Student: The target is a beta-hydroxyacyl-ACP dehydratase from Candidatus Buchananbacteria: MPRRTTLDSINESLAEIVPHGSLRFVEEIRNFDLKKRTLKATLKVTKKHCDGHYPGQPIFPGLLSAEALVQAGSVLLYLLKPARYRRKSPVLVTMNGLQFKEAMRPGDLLWLEVKLTRLRWSSAQFMGRIYIYRERKIGREAVSDADRLTAAIIESWSISFLTKTDPKREN

The starting antibody Fv, numbered sequentially along each chain, is: VH: EVQLVESGGGLVQPGGSLRLSCAASGLTFDDFYERWVRQAPGKGLEWVSLISSEGDTAYADSVKGRFIISRHNSKNILYLQMNSLRAEDTAVYFCARDDEIIPDDVWGQGTAVTVSA VL: DIQLTQSPSFLSASVGDRVTITCRASQGIFIFVAWYQQKPGRAPKLLIYAADNLQSGVPSRFSGSGSGTVFTLTISSLQPEDFATYYCQQTFNIPNTFGQGTKLEIK

Predicted structure:
Amino acid sequence: MPRRTTLDSINESLAEIVPHGSLRFVEEIRNFDLKKRTLKATLKVTKKHCDGHYPGQPIFPGLLSAEALVQAGSVLLYLLKPARYRRKSPVLVTMNGLQFKEAMRPGDLLWLEVKLTRLRWSSAQFMGRIYIYRERKIGREAVSDADRLTAAIIESWSISFLTKTDPKREN
Amino acid sequence: EVQLVESGGGLVQPGGSLRLSCAASGLTFDDFYERWVRQAPGKGLEWVSLISSEGDTAYADSVKGRFIISRHNSKNILYLQMNSLRAEDTAVYFCARDDEIIPDDVWGQGTAVTVSA
Amino acid sequence: DIQLTQSPSFLSASVGDRVTITCRASQGIFIFVAWYQQKPGRAPKLLIYAADNLQSGVPSRFSGSGSGTVFTLTISSLQPEDFATYYCQQTFNIPNTFGQGTKLEIK
Repeated sequence: MPRRTTLDSINESLAEIVPHGSLRFVEEIRNFDLKKRTLKATLKVTKKHCDGHYPGQPIFPGLLSAEALVQAGSVLLYLLKPARYRRKSPVLVTMNGLQFKEAMRPGDLLWLEVKLTRLRWSSAQFMGRIYIYRERKIGREAVSDADRLTAAIIESWSISFLTKTDPKREN
Repeated sequence: EVQLVESGGGLVQPGGSLRLSCAASGLTFDDFYERWVRQAPGKGLEWVSLISSEGDTAYADSVKGRFIISRHNSKNILYLQMNSLRAEDTAVYFCARDDEIIPDDVWGQGTAVTVSA
Repeated sequence: DIQLTQSPSFLSASVGDRVTITCRASQGIFIFVAWYQQKPGRAPKLLIYAADNLQSGVPSRFSGSGSGTVFTLTISSLQPEDFATYYCQQTFNIPNTFGQGTKLEIK
């Protein structure tokens, strides 16, 4: 488990690491393990995330939840290879085995769990899952049980690195 | 077990050339990059160059245009071609490997290069 | 290029002492600092990466901390085998520059 000061520093810098403006879905890094190449992050679903999808029945779009996983993978990559990440732009190339198993609704806390499975100089490959914790609606004895549900699976996705053009650099 | 062994160091005159080699044993070169780091006598460590498993390279400004990093994948040999050598290039040169699957850092023992008239 | 400045450059201490070495970067590098130990005639050995992550096989008396521009390496109870030169390295930008080193000697 990383130290709290390390997590705080990364979380304060998320807007720089994932420069998506209003489309940034990774809200908090909860844990990472650089040796195991894993990261866990969270996203609280809001009605705004579901705008237009669907009137009267807000549901977080499945493809945006996949984008949240991709963004979590980018944070993991930044933590592993920051110089490479800063010099090159990651571009999504492939996504395989995407499954949506539960609807994600306003109020849900999504756990974004990613693993880097392969890293090359010009590409990276990941796998990931999204989980929801929901408290059970079973009697007063719920034993305070929050059910963990698998909301989405991505068996793999890959990115490619494109070299950034820096105005201050020669050709 | 991973081992790196440098060779090719020696005495050379300013303006001369040398090629350093780094032989790797016990390795499969799939997902990694290798680098050269040098240390002048009595001085600290200086990053020199790297090459990725896919052939992408980078150089320190002090050697750019004079040094060329390359590798022979089937022989597991890393090279550093050093041209237009200067006195300030005098150092022990280490090769090192970043194993991106297992985050262990592996270094060779170093090979000495002396650039003197 | 990012410049790293270590302090002190030289440190004398006794076995059992707690020692702290500081590394200051010329610009913000978040947590991307590694620490190395080097003994005379030997290659450097990685101790700490990403400011506070202990490398496999490194004794727990070694620890790291810091973010932004100031980072520290701490040895909680100095052992005879810890007398060496210590380097910080930034892994934020290429070239991955090193600090000038801190020589730790027995008092």

Tutor: Every structure here, and every gain, loss or tie, is a computed estimate rather than a measurement.

Student: What happens in round one, with H:D31N, L:N93T and L:I94V?

Tutor: H:D31 rests against the target's L119 and R120 (target residues take no prefix), L:N93 hydrogen-bonds to R86, and L:I94 lies against R87. The variant ranks worse and has no reliable pose. Removing an acid beside an arginine may hurt, but the three substitutions cannot be separated.

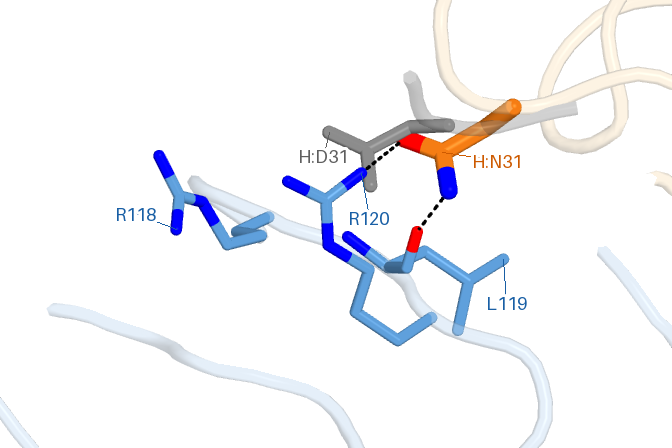
H:D31N near R118, L119 and R120, with the old side chain gray, the new one orange and target residues blue. Each close-up shows one of several predicted models, with close polar atoms joined by dashes; the discussion ignores those that don't recur across predictions.

Student: Round two tries H:Y33S, L:F32W and L:S56W.

Tutor: H:Y33 leans on W121, L:F32 nestles against Y78, L79 and P82, and L:S56 grazes K35. Predicted affinity decreases, and the antibody's placement becomes uncertain. Serine gives up an aromatic surface, while tryptophan may crowd the L:F32 site.

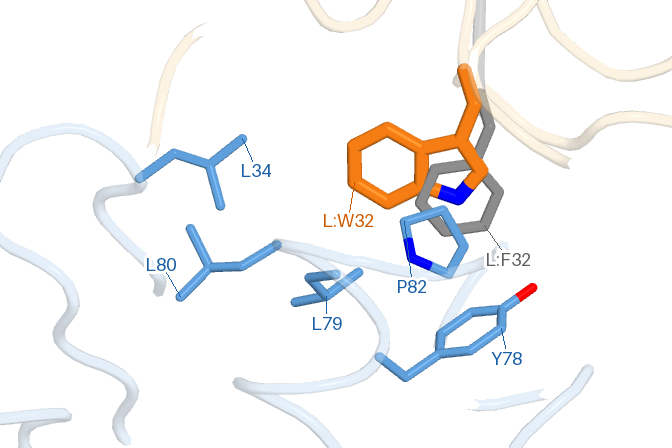
L:F32W with L34, Y78, L79, L80 and P82.

Student: And L:F32M with L:L54W and L:S56Q?

Tutor: L:F32 has those same helical neighbors, while L:L54 and L:S56 only brush K35. This scores far below the parent sequence, without a dependable pose. Flexible methionine may be a poor replacement for a rigid ring, though it is not tested alone.

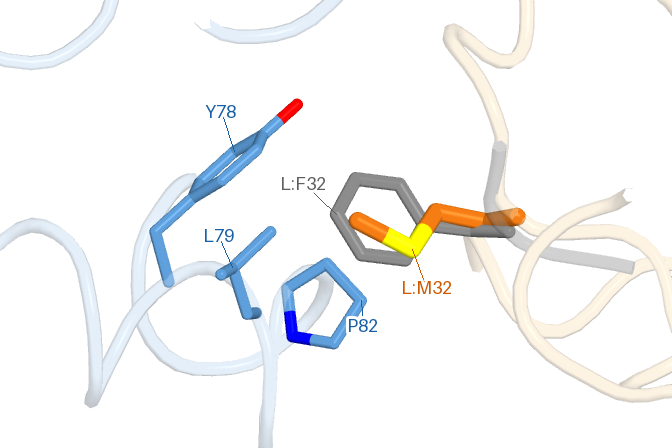
L:F32M beside Y78, L79 and P82.

Student: Round four combines H:D30I, H:I101E and L:Y49D.

Tutor: H:D30 forms salt bridges with R118 and R120, H:I101 just reaches R37, and framework residue L:Y49 covers L34. The combination is predicted to bind far worse, and no convincing arrangement emerges. Losing the charge pairs or putting an acid against leucine could each be costly.

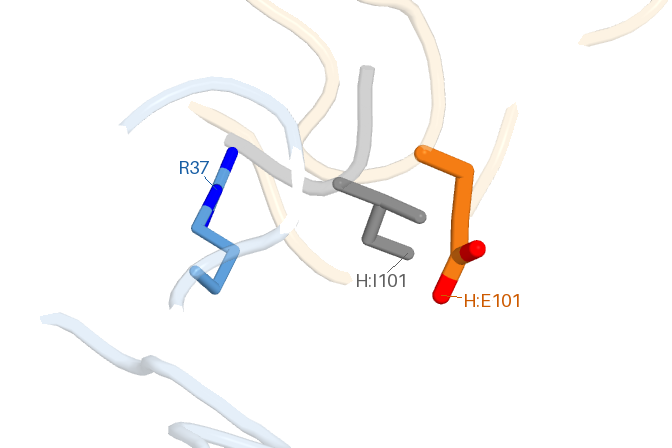
H:I101E near R37, with the variant overlaid on the parent's pose.

Student: What about L:F32I by itself?

Tutor: It replaces the ring lying on Y78, L79 and P82. The result is inferior by the score, with the pose unresolved. This isolates the position and suggests that hydrophobicity is not enough: the patch seems to suit phenylalanine's size and flat shape.

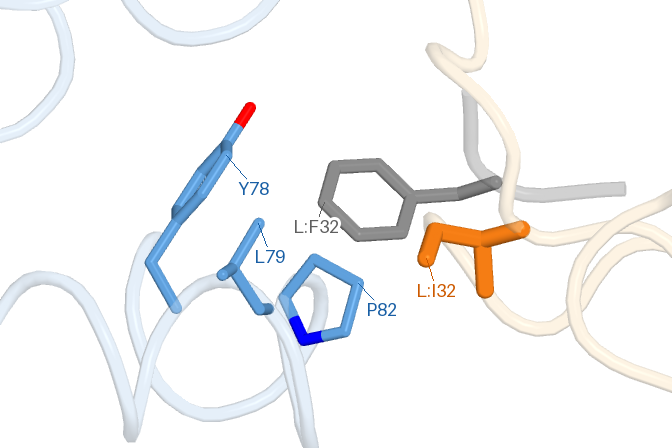
L:F32I against Y78, L79 and P82.

Student: Round six is L:P95S.

Tutor: L:P95, in CDR-L3, makes no lasting contact with the target. Predicted affinity increases, so the variant becomes the parent sequence. Serine makes none either, but L:F92 gains a backbone hydrogen bond to R86, and L:F30 shifts from Y78 toward T6 and L79. The H:D30 bridge to R118 and the L:Y49 contact with L34 disappear. Removing proline's constraint perhaps lets the loop settle differently.

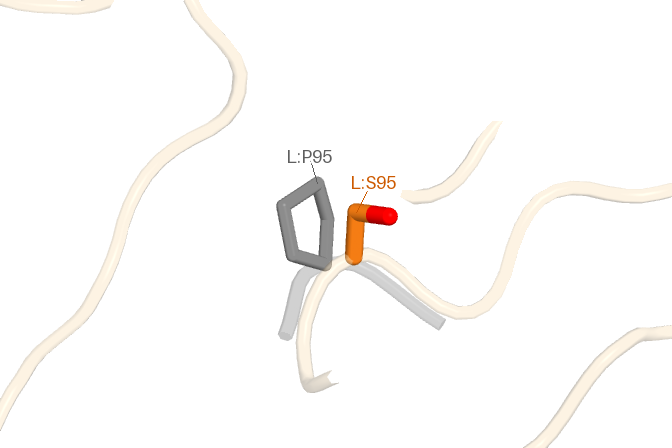
L:P95S, with no target residue close enough to draw.

Student: How do H:D31E, H:E100G and L:N93L fare?

Tutor: H:D31 now rests on R120, and L:N93 skims A83 and R86. H:E100 pairs with R37, touches L119 and hydrogen-bonds to K81 through its backbone. Together they score below the parent sequence. H:E31 contacts L119 and R120, and L:L93 reaches N171, but H:G100 keeps only the backbone bond. H:D56 also loses its bridge to K88. The lost charge pairs may outweigh the gains, which include H:D30 rejoining R118.

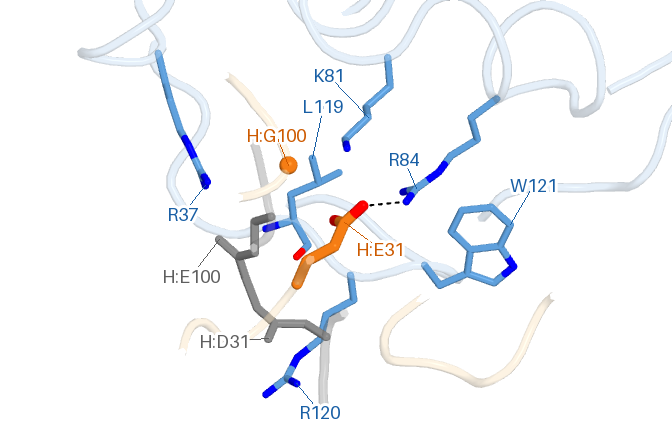
H:D31E and H:E100G among R37, K81, R84, L119, R120 and W121.

Student: Round eight pairs H:D99W with L:F32V.

Tutor: H:D99 is at the edge of K81, and L:F32 still sits on Y78, L79 and P82. The pair ranks far worse and cannot be placed reliably. Valine probably covers too little of that patch, although swapping an acid for tryptophan near lysine may contribute.

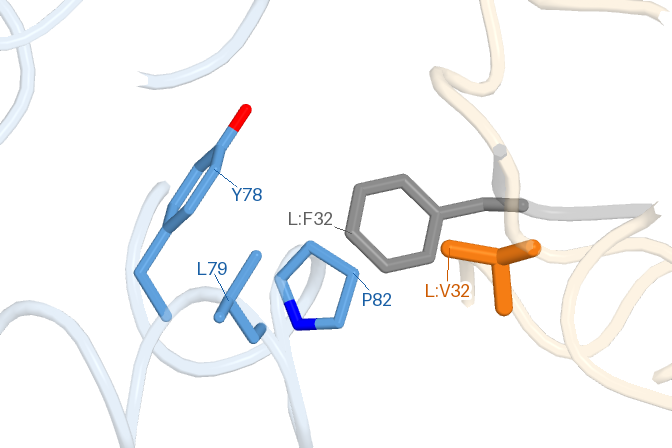
L:F32V next to Y78, L79 and P82.

Student: And H:I101E alone?

Tutor: In this parent sequence, H:I101 is tucked against R37 and L80. Predicted affinity decreases sharply, leaving no trustworthy pose. In this setting, a carboxylate may be unable to make up for the lost nonpolar contact, even with arginine nearby.

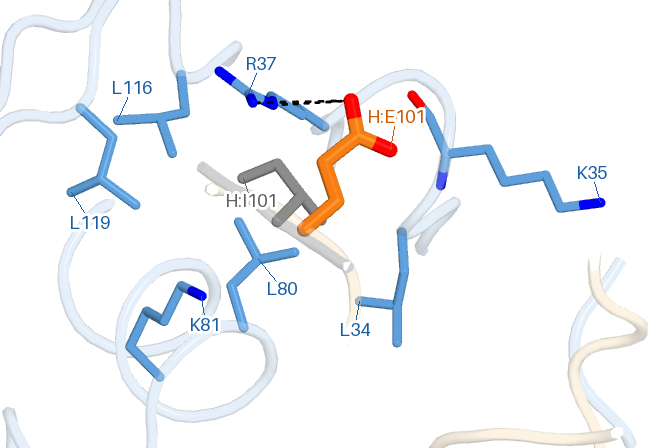
H:I101E amid L34, K35, R37, L80, K81, L116 and L119.

Student: Round ten brings H:S53A and L:L54F.

Tutor: H:S53 lightly touches W121, and the backbone of L:L54 hydrogen-bonds to K35. The variant ranks about level, so the parent sequence stays. H:A53 has no persistent contact, and L:F54 keeps the hydrogen bond, as one might expect when it needs no side chain.

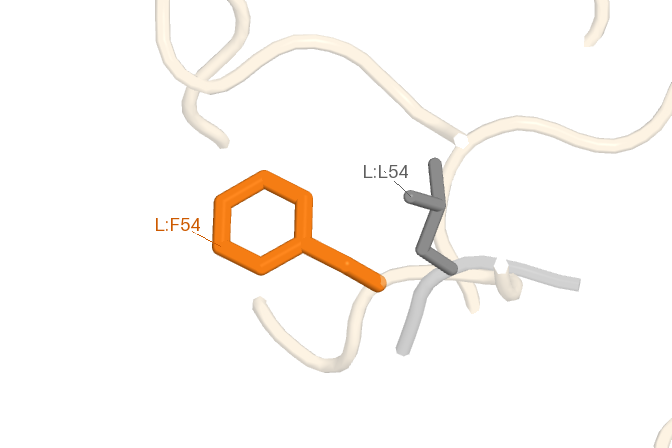
L:L54F, with no target residue within drawing range.

Student: What of H:S52N with H:D56E?

Tutor: Both original residues lie against W121; H:D56 also hydrogen-bonds to it and pairs with K88. This version is predicted to bind worse. H:N52 stays on W121, while H:E56 bridges to R87 and K88 but leaves the tryptophan. The shorter aspartate may be better placed for its hydrogen bond, though asparagine could share the blame.

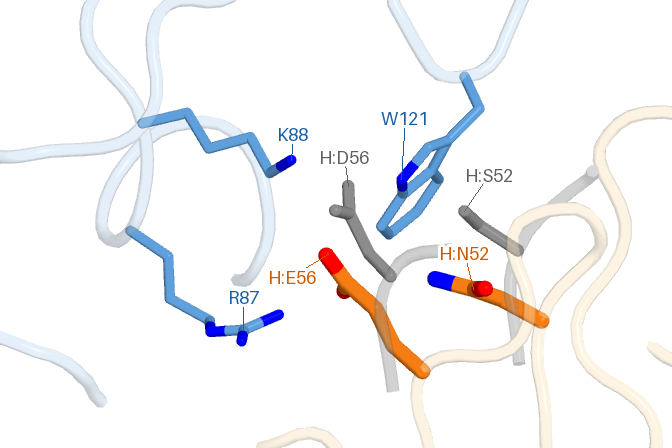
H:D56E and H:S52N with R87, K88 and W121.

Student: Round twelve is L:I94M.

Tutor: L:I94 presses against R87. Methionine is inferior by the score. It only grazes A83 and R87, and L:F30 moves off T6 and L79 onto Y78. New hydrogen bonds from L:D52 to T6 and L:S56 to K35 apparently do not compensate. Isoleucine's branched shape may fit the arginine better.

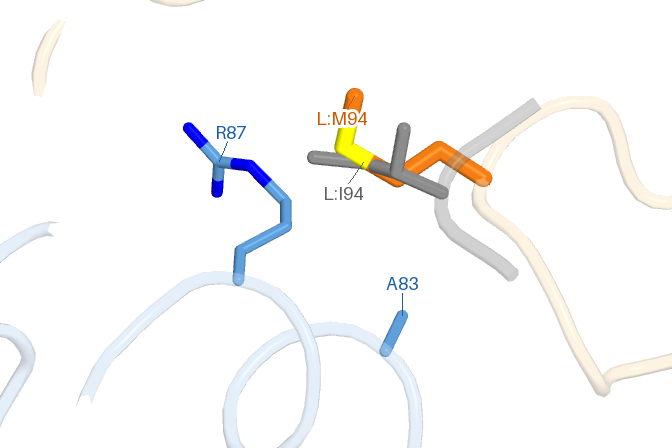
L:I94M near A83 and R87.

Student: What happens with H:S53A, H:I101E and L:F30N together?

Tutor: H:S53 brushes W121, H:I101 sits on R37 and L80, and L:F30 lies over T6, S9, I10 and L79. The trio scores above the parent sequence and replaces it. H:A53 still brushes W121, and L:N30 hydrogen-bonds to S9 and S13. H:E101 forms salt bridges with R37 and R120, touches L119 and hydrogen-bonds to its backbone. H:E100 trades R37 for R84 and W121, while H:D98 loses its bridge to K81.

Since H:I101E alone ranks far worse, its effect depends on its partners. Asparagine's fit to the serines may shift the pose enough to accommodate glutamate, but no variant isolates that.

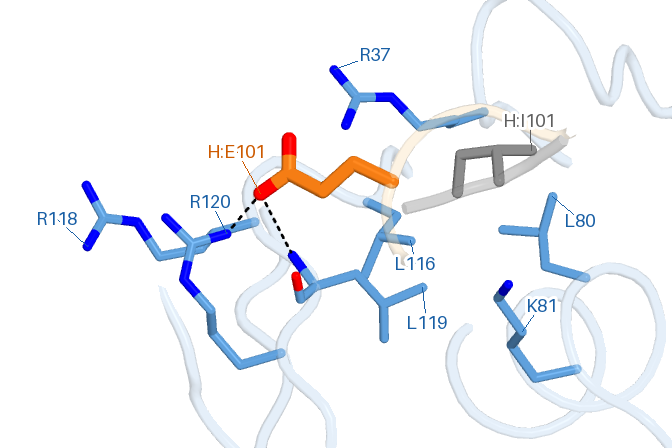
H:I101E surrounded by R37, L80, K81, L116, R118, L119 and R120.

Student: Round fourteen tries H:P103V and L:T91Y.

Tutor: H:P103 has no regular target contact, and L:T91 only skirts P82 and A83. The pair is predicted to bind better, and both substitutions are kept. L:Y91 rests on P82, a natural partner for an aromatic ring, while H:V103 remains out of contact. H:D30 and H:D31 gain salt bridges to R120 and R84 respectively, as H:E100 leaves R84 and W121. Either the new ring or a reshaped CDR-H3 could be responsible.

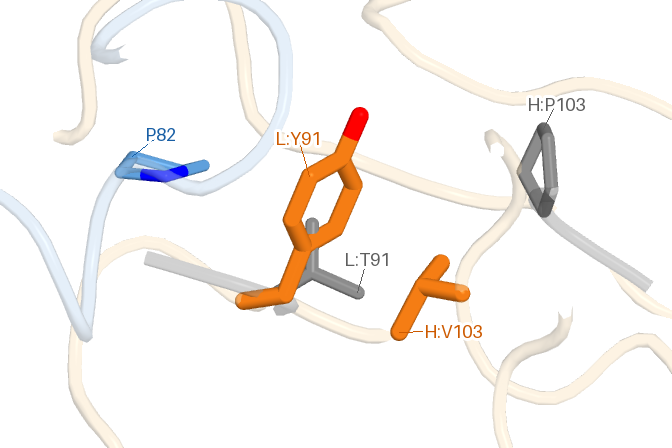
L:T91Y and H:P103V, shown with P82.

Student: Which design ranks best overall?

Tutor: That one, carrying H:S53A, H:I101E, H:P103V, L:F30N, L:T91Y and L:P95S. It scores far above the start, and its predicted interface is confident: VH: EVQLVESGGGLVQPGGSLRLSCAASGLTFDDFYERWVRQAPGKGLEWVSLISAEGDTAYADSVKGRFIISRHNSKNILYLQMNSLRAEDTAVYFCARDDEEIVDDVWGQGTAVTVSA VL: DIQLTQSPSFLSASVGDRVTITCRASQGINIFVAWYQQKPGRAPKLLIYAADNLQSGVPSRFSGSGSGTVFTLTISSLQPEDFATYYCQQYFNISNTFGQGTKLEIK

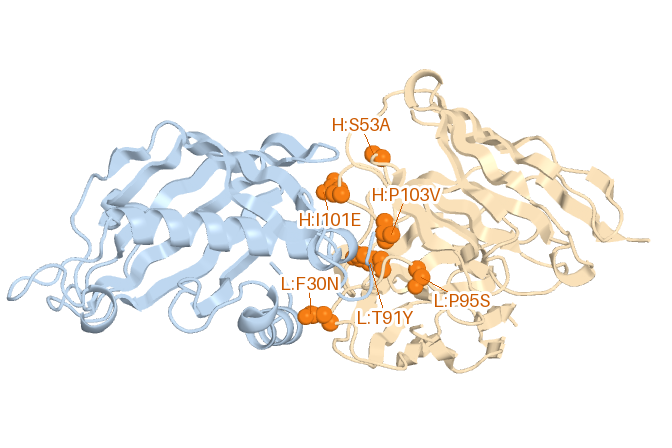
The final complex, with the target pale blue, the binder pale orange and side chains that differ from the start as orange spheres.

Student: So what does this target want from a binder?

Tutor: The predictions favor acids facing its basic residues: H:D30 at R120, H:D31 at K81 and R84, H:D98 at K81 again, H:E54 and H:D56 at K88, and L:D52 at R3. They favor aromatic rings on its nonpolar patches, with L:F32 on Y78, L79 and P82, L:Y91 on P82, and H:F32 on W121. Branched L:I94 suits R87, and asparagines at L:30 and L:93 supply hydrogen bonds to S9, S13 and R86. Away from the contacts, serine is preferred to proline at L:95.

The predictions argue against replacing L:F32, putting methionine at L:94, or making combinations that strip interface acids. They also discourage adding charge merely because an arginine is near: H:E101 is favored only with accompanying substitutions, and in the final model it rests against K35 without its earlier salt bridges.